# Mutational analysis of a minibinder against a Lactobacillus transketolase C-terminal domain-containing protein

The starting design was a 68-residue minibinder that lay against its target, a transketolase C-terminal domain-containing protein from Lactobacillus, through its second helix and C-terminal segment. None of these binders was made or assayed; all structures and binding effects were computed.

Target sequence: MKTNYDVKLGSKVAIIGVRDFYQLGEKVRKLLKKHDINATLINPKYVAHLDTETLTSLMANHELVVTLEDNTLESGFGEKIASYYGPNNMKVRNYGEKKEYTDNESVESIYKRNHLLLNQIFNDIIKIIK

Starting binder: HPPLSKAERIRILKRRLKELIREHKRAARDGDEERAERLARKTLRTAIALSAVMGNNPDEEIVVRLSN

Predicted complex (target, then binder):
């Protein structure tokens, strides 16, 4: 079935959620909104080529970019974004899943050790933008 | 000649944003992936500009809905 993606614009924090992790990004955004932070949420399918004009535009009213990707962080989408912002005054925090072979480990346990629980991500964001 | 007021800038950006969303939907329906991607990027940049002019408002949400 056809999938519609939303791009929700806010300020201060921009969350970029790749594929399956877009829904995690929605949960993070909802929690931030309850704490008066109206974060931007982007599905990068429409900015997949590191569109520098868009990344530059975010700097006007954002101070942190958060990436959520369903792959390893090494050489991933988030590292490319961090490389672009490096000489600039934008903080970047990347989240991803380390691929490991584990028997009978719960999804929650995997997320916890990869720092992907909703509360973990939220607490990081609050510490960074304070 | 005075610059445009905040209210005028908001009106212009909102109108432009609506136009871009419509153009994107047409490009996507037509299967023109390159044009749809360019329009999606223009749409996102226009929405970011609108957000910057309006300022931070937790109760107001600018939503851009783009389809595959």
């Amino acid at each position: 079935m056809k999938t519609n993606y939303d791009v929700k614009l806010g300020s201060k924090v921009a969350i970029i959620g790749v594929r399956d992790f877009y829904q995690l990004g929605e949960k993070v955004r909802k929690l931030l909104k309850k704490h008066d932070i109206n974060a931007t949420l982007i599905n990068p399918k429409y900015v997949a080529h590191l569109d520098t004009e868009t990344l530059t535009s975010l700097m006007a009213n954002h101070e942190l970019v958060v990436t959520l990707e369903d792959n390893t962080l090494e050489s991933g989408f988030g590292e490319k974004i961090a490389s672009y912002y490096g000489p600039n005054n934008m903080k970047v925090r990347n989240y991803g899943e380390k691929k490991e072979y584990t028997d009978n480990e719960s999804v929650e346990s995997i997320y916890k050790r990869n720092h992907l629980l909703l509360n973990q991500i939220f607490n990081d964001i609050i510490k960074i933008i304070k | 000649h005075p610059p445009l007021s905040k209210a005028e800038r908001i009106r212009i950006l909102k109108r432009r944003l609506k136009e871009l969303i419509r153009e994107h939907k047409r490009a996507a329906r037509d299967g023109d992936e390159e044009r749809a991607e360019r329009l999606a990027r223009k749409t996102l940049r226009t929405a970011i500009a609108l957000s910057a002019v309006m300022g931070n408002n937790p109760d107001e949400e600018i939503v851009v809905r783009l389809s595959n």

On the binder helix, Leu44, Ala47 and Ile48 covered a largely hydrophobic target patch including Val7, Leu9 and Leu58. Binder Arg41 and Arg45 formed salt bridges to target Asp51, and Arg45 also reached target Glu53. Binder Ile62, Val64 and Leu66 paired backbone to backbone with target Leu9, Val7 and Tyr5, respectively. Each mutant was built on, and compared with, the best design then available, termed the working design.

## Val64→Met/Asn68→Tyr

Computationally, the binder carrying Val64→Met/Asn68→Tyr bound less favorably than the working design. Binder Val64 had paired with target Val7, and binder Asn68 had hydrogen-bonded to target Tyr46. The mutant could not be placed reliably, and neither mutation could be blamed individually. The pair was discarded.

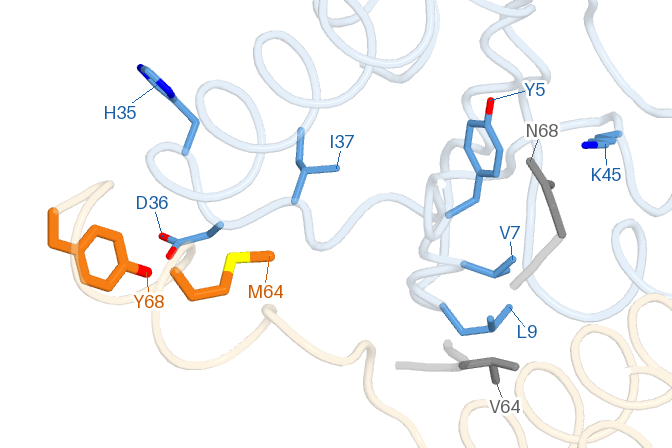
Val64→Met/Asn68→Tyr overlaid on the earlier pose near target Tyr5, Val7 and Lys45, with old side chains gray, new ones orange and target residues blue. Dashes in these pictures mark polar contacts in a single prediction; the text counts only contacts that most of the models share.

## Ser51→Leu

The binder carrying Ser51→Leu underperformed the working design in predicted binding. Binder Ser51 had hydrogen-bonded to target Asn61 and the backbone of target Gly10. The mutant gave no dependable pose, possibly because leucine is bulkier and lacks a hydroxyl. Serine was retained.

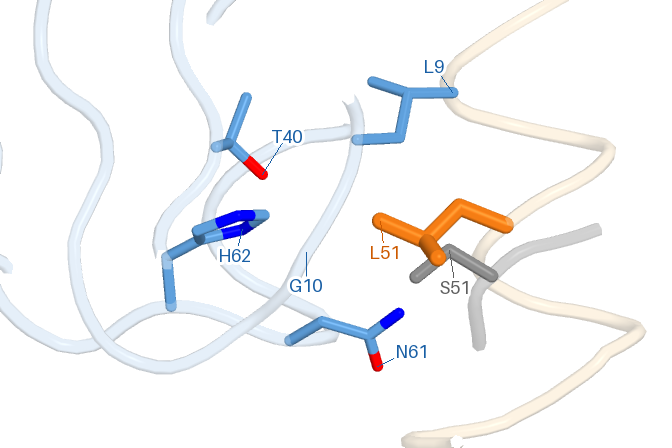
Ser51→Leu beside target Leu9, Gly10 and Asn61.

## Arg65→Thr

The predicted outcome for Arg65→Thr, relative to the working design, was essentially a tie. Binder Arg65 had rested against target Asp6 and formed a salt bridge with it, whereas threonine made a hydrogen bond. A positive charge therefore seemed dispensable here. The working design remained unchanged.

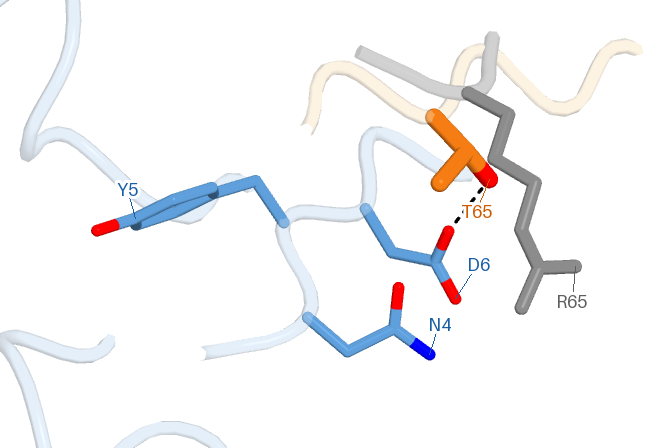
Arg65→Thr beside target Asn4, Tyr5 and Asp6.

## Asn68→Tyr

The Asn68→Tyr mutant was a stronger predicted binder than the working design. The binder's terminal residue exchanged its hydrogen bonds with target Tyr46 for packing against target Lys45 and a backbone hydrogen bond to it. An aromatic ring can lie along the aliphatic part of lysine, which may have helped. Binder Glu33, Glu37 and Ile48 also gained contacts with target Lys45, His49 and Leu9, respectively. Tyr68 was carried forward.

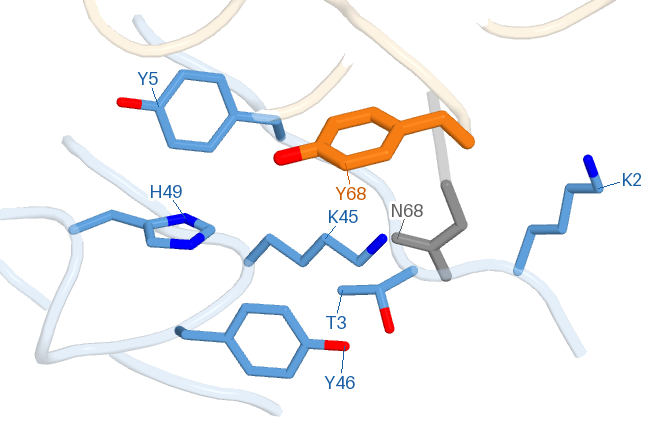
Asn68→Tyr among target Tyr5, Lys45, Tyr46 and His49.

## Glu60→Asn/Val64→Met

Glu60→Asn/Val64→Met was predicted to make binding much looser than in the working design. Binder Glu60 had no persistent target contact, while binder Val64 paired with target Val7. No reliable complex emerged to explain the loss. Both rejected pairs contained Met64, which cast suspicion on it without isolating it.

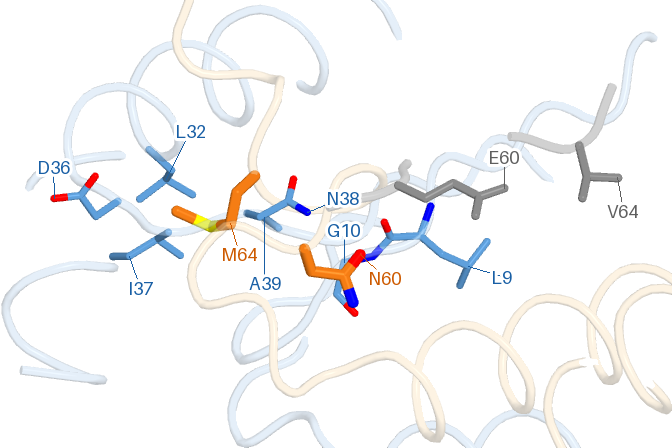
Glu60→Asn/Val64→Met overlaid on the earlier pose near target Leu9, Gly10 and Asn38.

## Leu44→Ile/Arg65→Thr

In the calculations, the binder carrying Leu44→Ile/Arg65→Thr bound more favorably than the working design. Binder Ile44 kept leucine's packing against target Tyr5 and Val7, but not Thr54. Binder Thr65 replaced the salt bridge to target Asp6 with a hydrogen bond and touched target Asn4. Binder Glu33, Glu37 and Ala40 each lost an interaction, so the contacts did not readily explain the gain. The earlier neutrality of Thr65 hinted at Ile44 or the combination, but Ile44 was not examined alone. Both were kept.

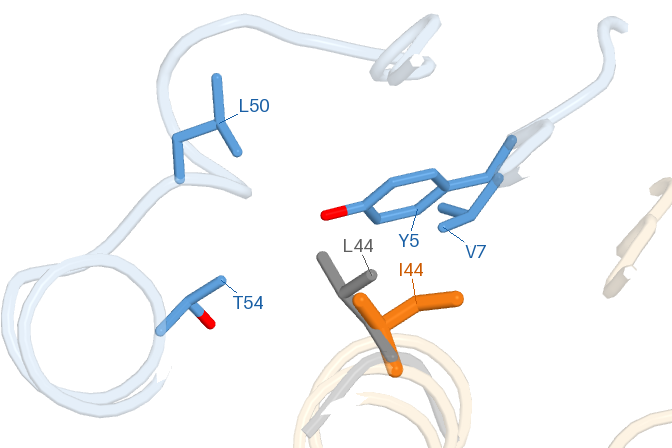
Leu44→Ile against target Tyr5, Val7, Leu50 and Thr54.

## Arg45→Glu

The binder carrying Arg45→Glu fell far short of the working design in modelled binding. Binder Arg45 had formed salt bridges with target Asp51 and Glu53 and packed against target Glu53 and Thr54. The mutant had no trustworthy pose, plausibly because this acidic patch repelled glutamate. Arginine stayed.

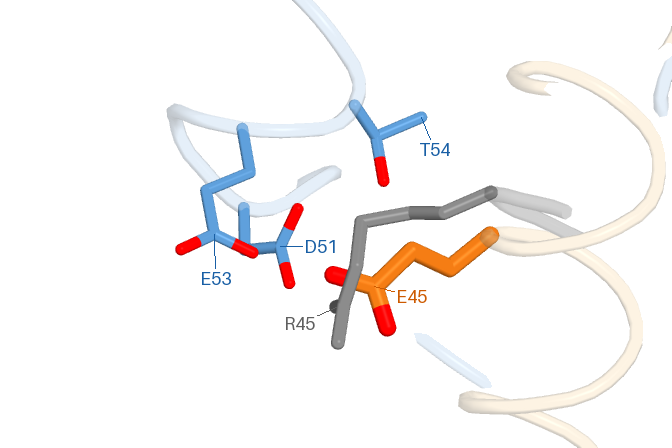
Arg45→Glu facing target Asp51, Glu53 and Thr54.

## Tyr68→Trp

The computed outcome for Tyr68→Trp was a gain over the working design. Tryptophan preserved the packing against target Lys45 and His49 and the backbone hydrogen bond to Lys45. It gave up hydrogen bonds with target Thr3 and His49 but reached target Tyr5, while binder Glu37 gained a hydrogen bond to target His49. The larger ring probably filled this site more completely. Trp68 was adopted.

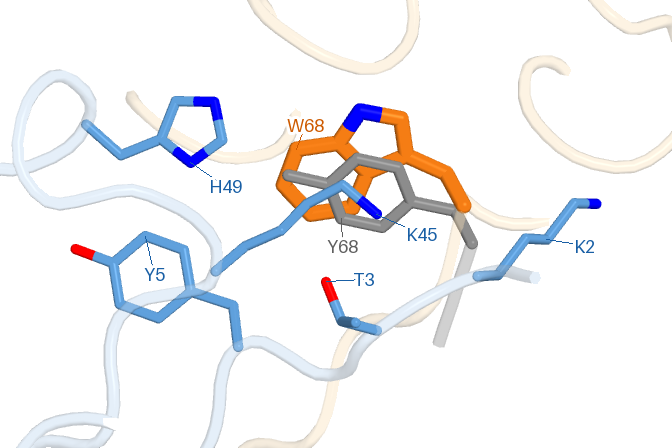
Tyr68→Trp among target Thr3, Tyr5, Lys45 and His49.

## Glu37→Asp

The Glu37→Asp mutant was predicted to bind more strongly than the working design. Binder Asp37 kept the hydrogen bond to target His49 but lost glutamate's packing against it. The contacts alone did not explain the improvement, although a shorter side chain may sacrifice less flexibility in forming the same bond. Asp37 was carried forward.

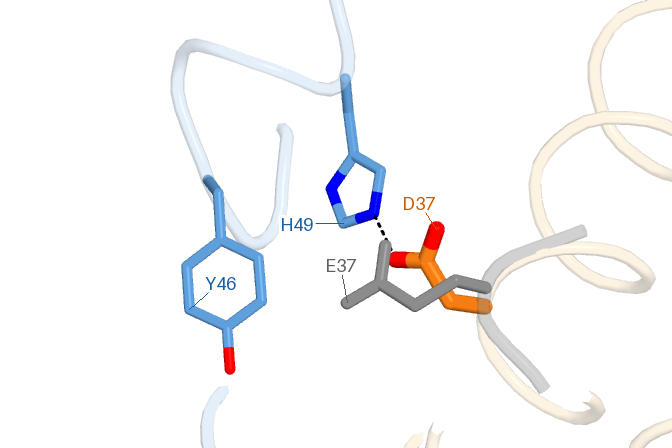
Glu37→Asp beside target Tyr46 and His49.

## Arg41→Leu/Glu61→Asp

Arg41→Leu/Glu61→Asp greatly loosened predicted binding relative to the working design. Binder Leu41 still touched target His49 but lacked arginine's salt bridge to target Asp51 and hydrogen bond to the target Ala48 backbone. Binder Asp61 kept the salt bridge to target Arg29 and added interactions with target Lys33 and Asn38. Losing the arginine was a plausible cause, though the mutations were not separated. Neither was kept.

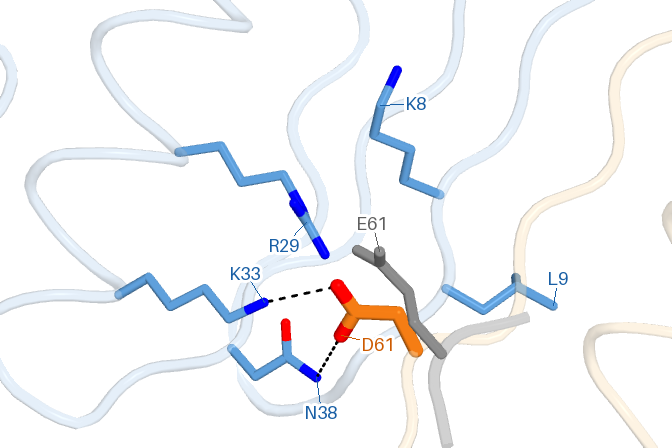
Glu61→Asp near target Arg29, Lys33 and Asn38.

## Val64→Met

Computationally, the binder carrying Val64→Met alone bound less well than the working design. Binder Met64 maintained the backbone pairing with target Val7 and added packing against it, so the contacts left the loss unexplained. Valine is β-branched and favors strands, and may have held this segment in shape better. It was retained.

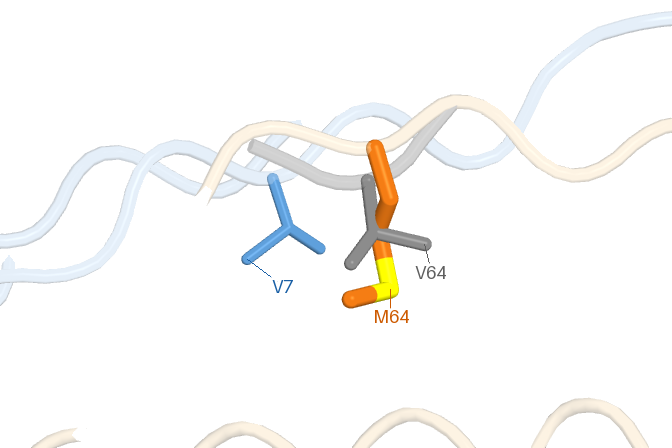
Val64→Met beside target Val7.

## Trp68→Tyr

The binder carrying Trp68→Tyr substantially underperformed the working design in predicted binding. Tyrosine kept the contacts with target Lys45 and hydrogen-bonded to target His49, but did not pack against His49 or target Tyr5. Binder Arg41 lost contact with target Ala48 and His49, as did binder Ile48 with target Leu9. This suggested that tryptophan, which stayed, also helped seat the helix.

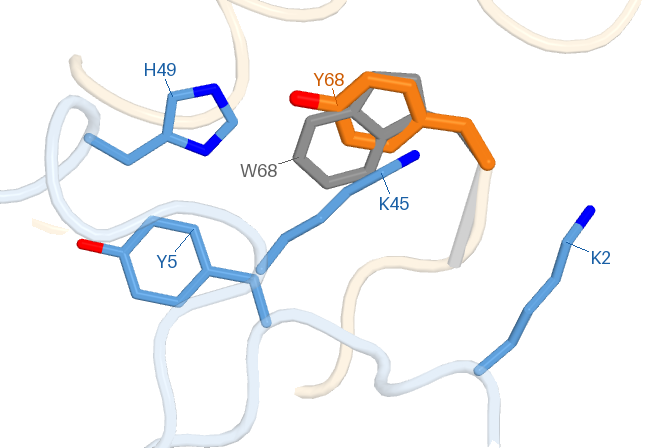
Trp68→Tyr among target Tyr5, Lys45 and His49.

## Trp68→Gln

The predicted outcome for Trp68→Gln was a large loss against the working design. Glutamine left the site formed by target Tyr5, Lys45 and His49 and only grazed target Thr3. Binder Asp37, Arg41 and Ile48 also lost interactions. A flexible amide apparently could not replace the broad indole surface, and the mutant was rejected.

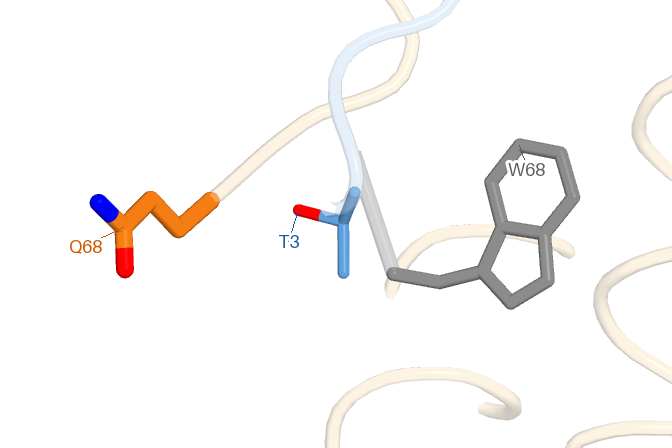
Trp68→Gln near target Thr3, with the previous binder overlaid on the new pose.

## Ile48→Phe

The Ile48→Phe mutant was a weaker modelled binder than the working design. Binder Ile48 had contacted target Leu9, Ser57 and Leu58. Phenylalanine lost Ser57 and additionally reached target Val7, Thr40, Ile42 and Thr54. New hydrogen bonds formed to target Asn61, but binder Arg41 lost its salt bridge and binder Thr65 its packing. The bulkier ring may have shifted the helix at a net cost. Isoleucine was retained.

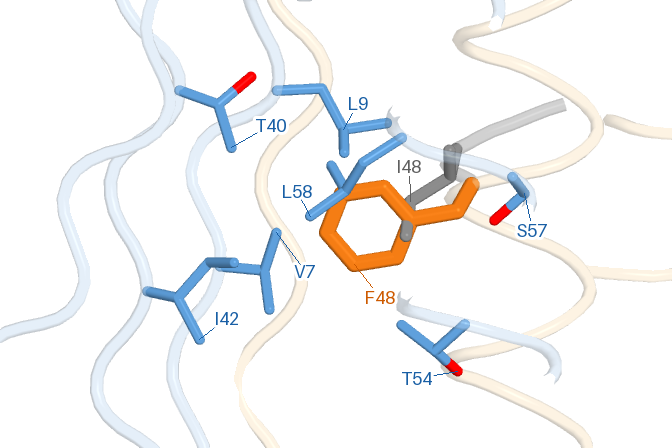
Ile48→Phe against target Val7, Leu9, Thr40, Ile42 and Leu58.

## Ile62→Ser

Ile62→Ser was predicted to make the binder far looser than the working design. Binder Ile62 had both packed against target Leu9 and paired with its backbone. The mutant could not be positioned with confidence and was discarded. Serine can form the same backbone bond, so the missing hydrophobic side chain was the likelier cause.

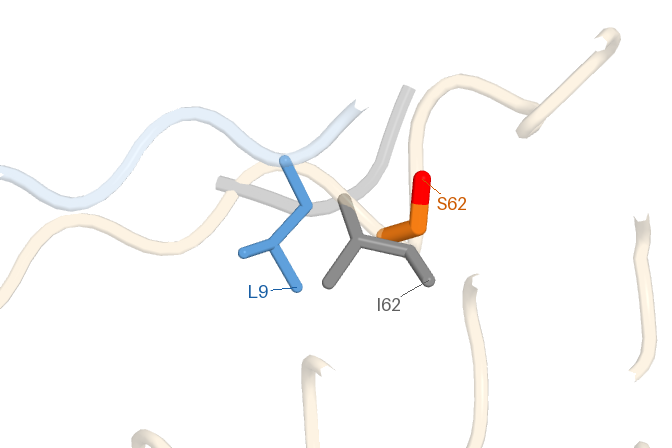
Ile62→Ser beside target Leu9.

## Trp68→Asn

In the calculations, the binder carrying Trp68→Asn bound much less favorably than the working design. Asparagine lay against target Lys2 and Thr3 instead of Tyr5, Lys45 and His49. Binder Arg41 and Ile48 again lost contacts, and new ones from binder Asn56, Glu60 and Glu61 apparently did not compensate. Tryptophan was kept.

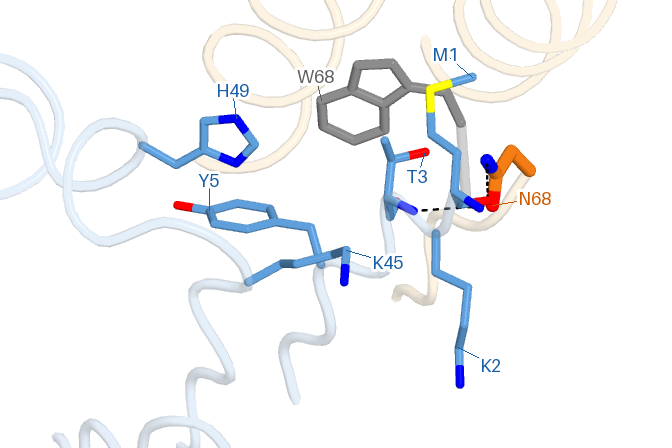
Trp68→Asn among target Lys2, Thr3, Tyr5, Lys45 and His49.

## Final design and target preferences

The best design carried Glu37→Asp/Leu44→Ile/Arg65→Thr/Asn68→Trp and was predicted to bind far better than the starting design.

Final binder: HPPLSKAERIRILKRRLKELIREHKRAARDGDEERADRLARKTIRTAIALSAVMGNNPDEEIVVTLSW

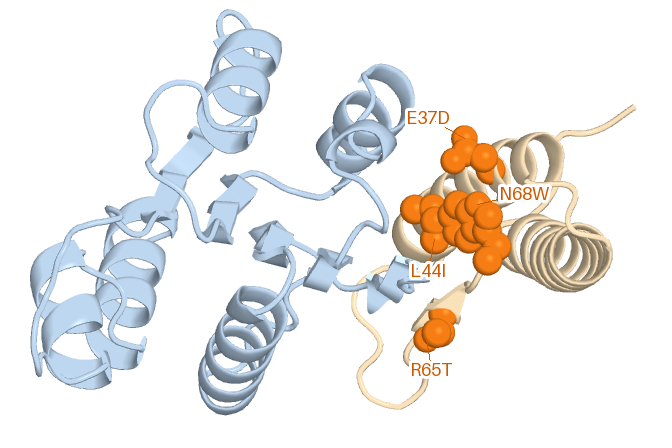
The final complex, with the target pale blue, the binder pale orange and side chains differing from the start as orange spheres.

The predictions favored a binder that paired a strand with target Tyr5 through Leu9 and laid a helix alongside. In the pairing segment, they preferred hydrophobic isoleucine to serine at binder position 62 and valine to methionine at 64, while either threonine or arginine at 65 could engage target Asp6. Binder position 68 was best served by a large aromatic group spanning target Tyr5, Lys45 and His49, with tryptophan well ahead of tyrosine and the amides.

On the binder helix, the predictions favored aliphatic side chains at 44 and 48, a short acid at 37 for target His49, a small hydrogen-bonding residue at 51, and arginines at 41 and 45 near target Asp51 and Glu53. They argued against added bulk at binder positions 48 and 51, negative charge at 45 and, less certainly, removing Arg41. Additional contacts alone did not ensure better predicted binding.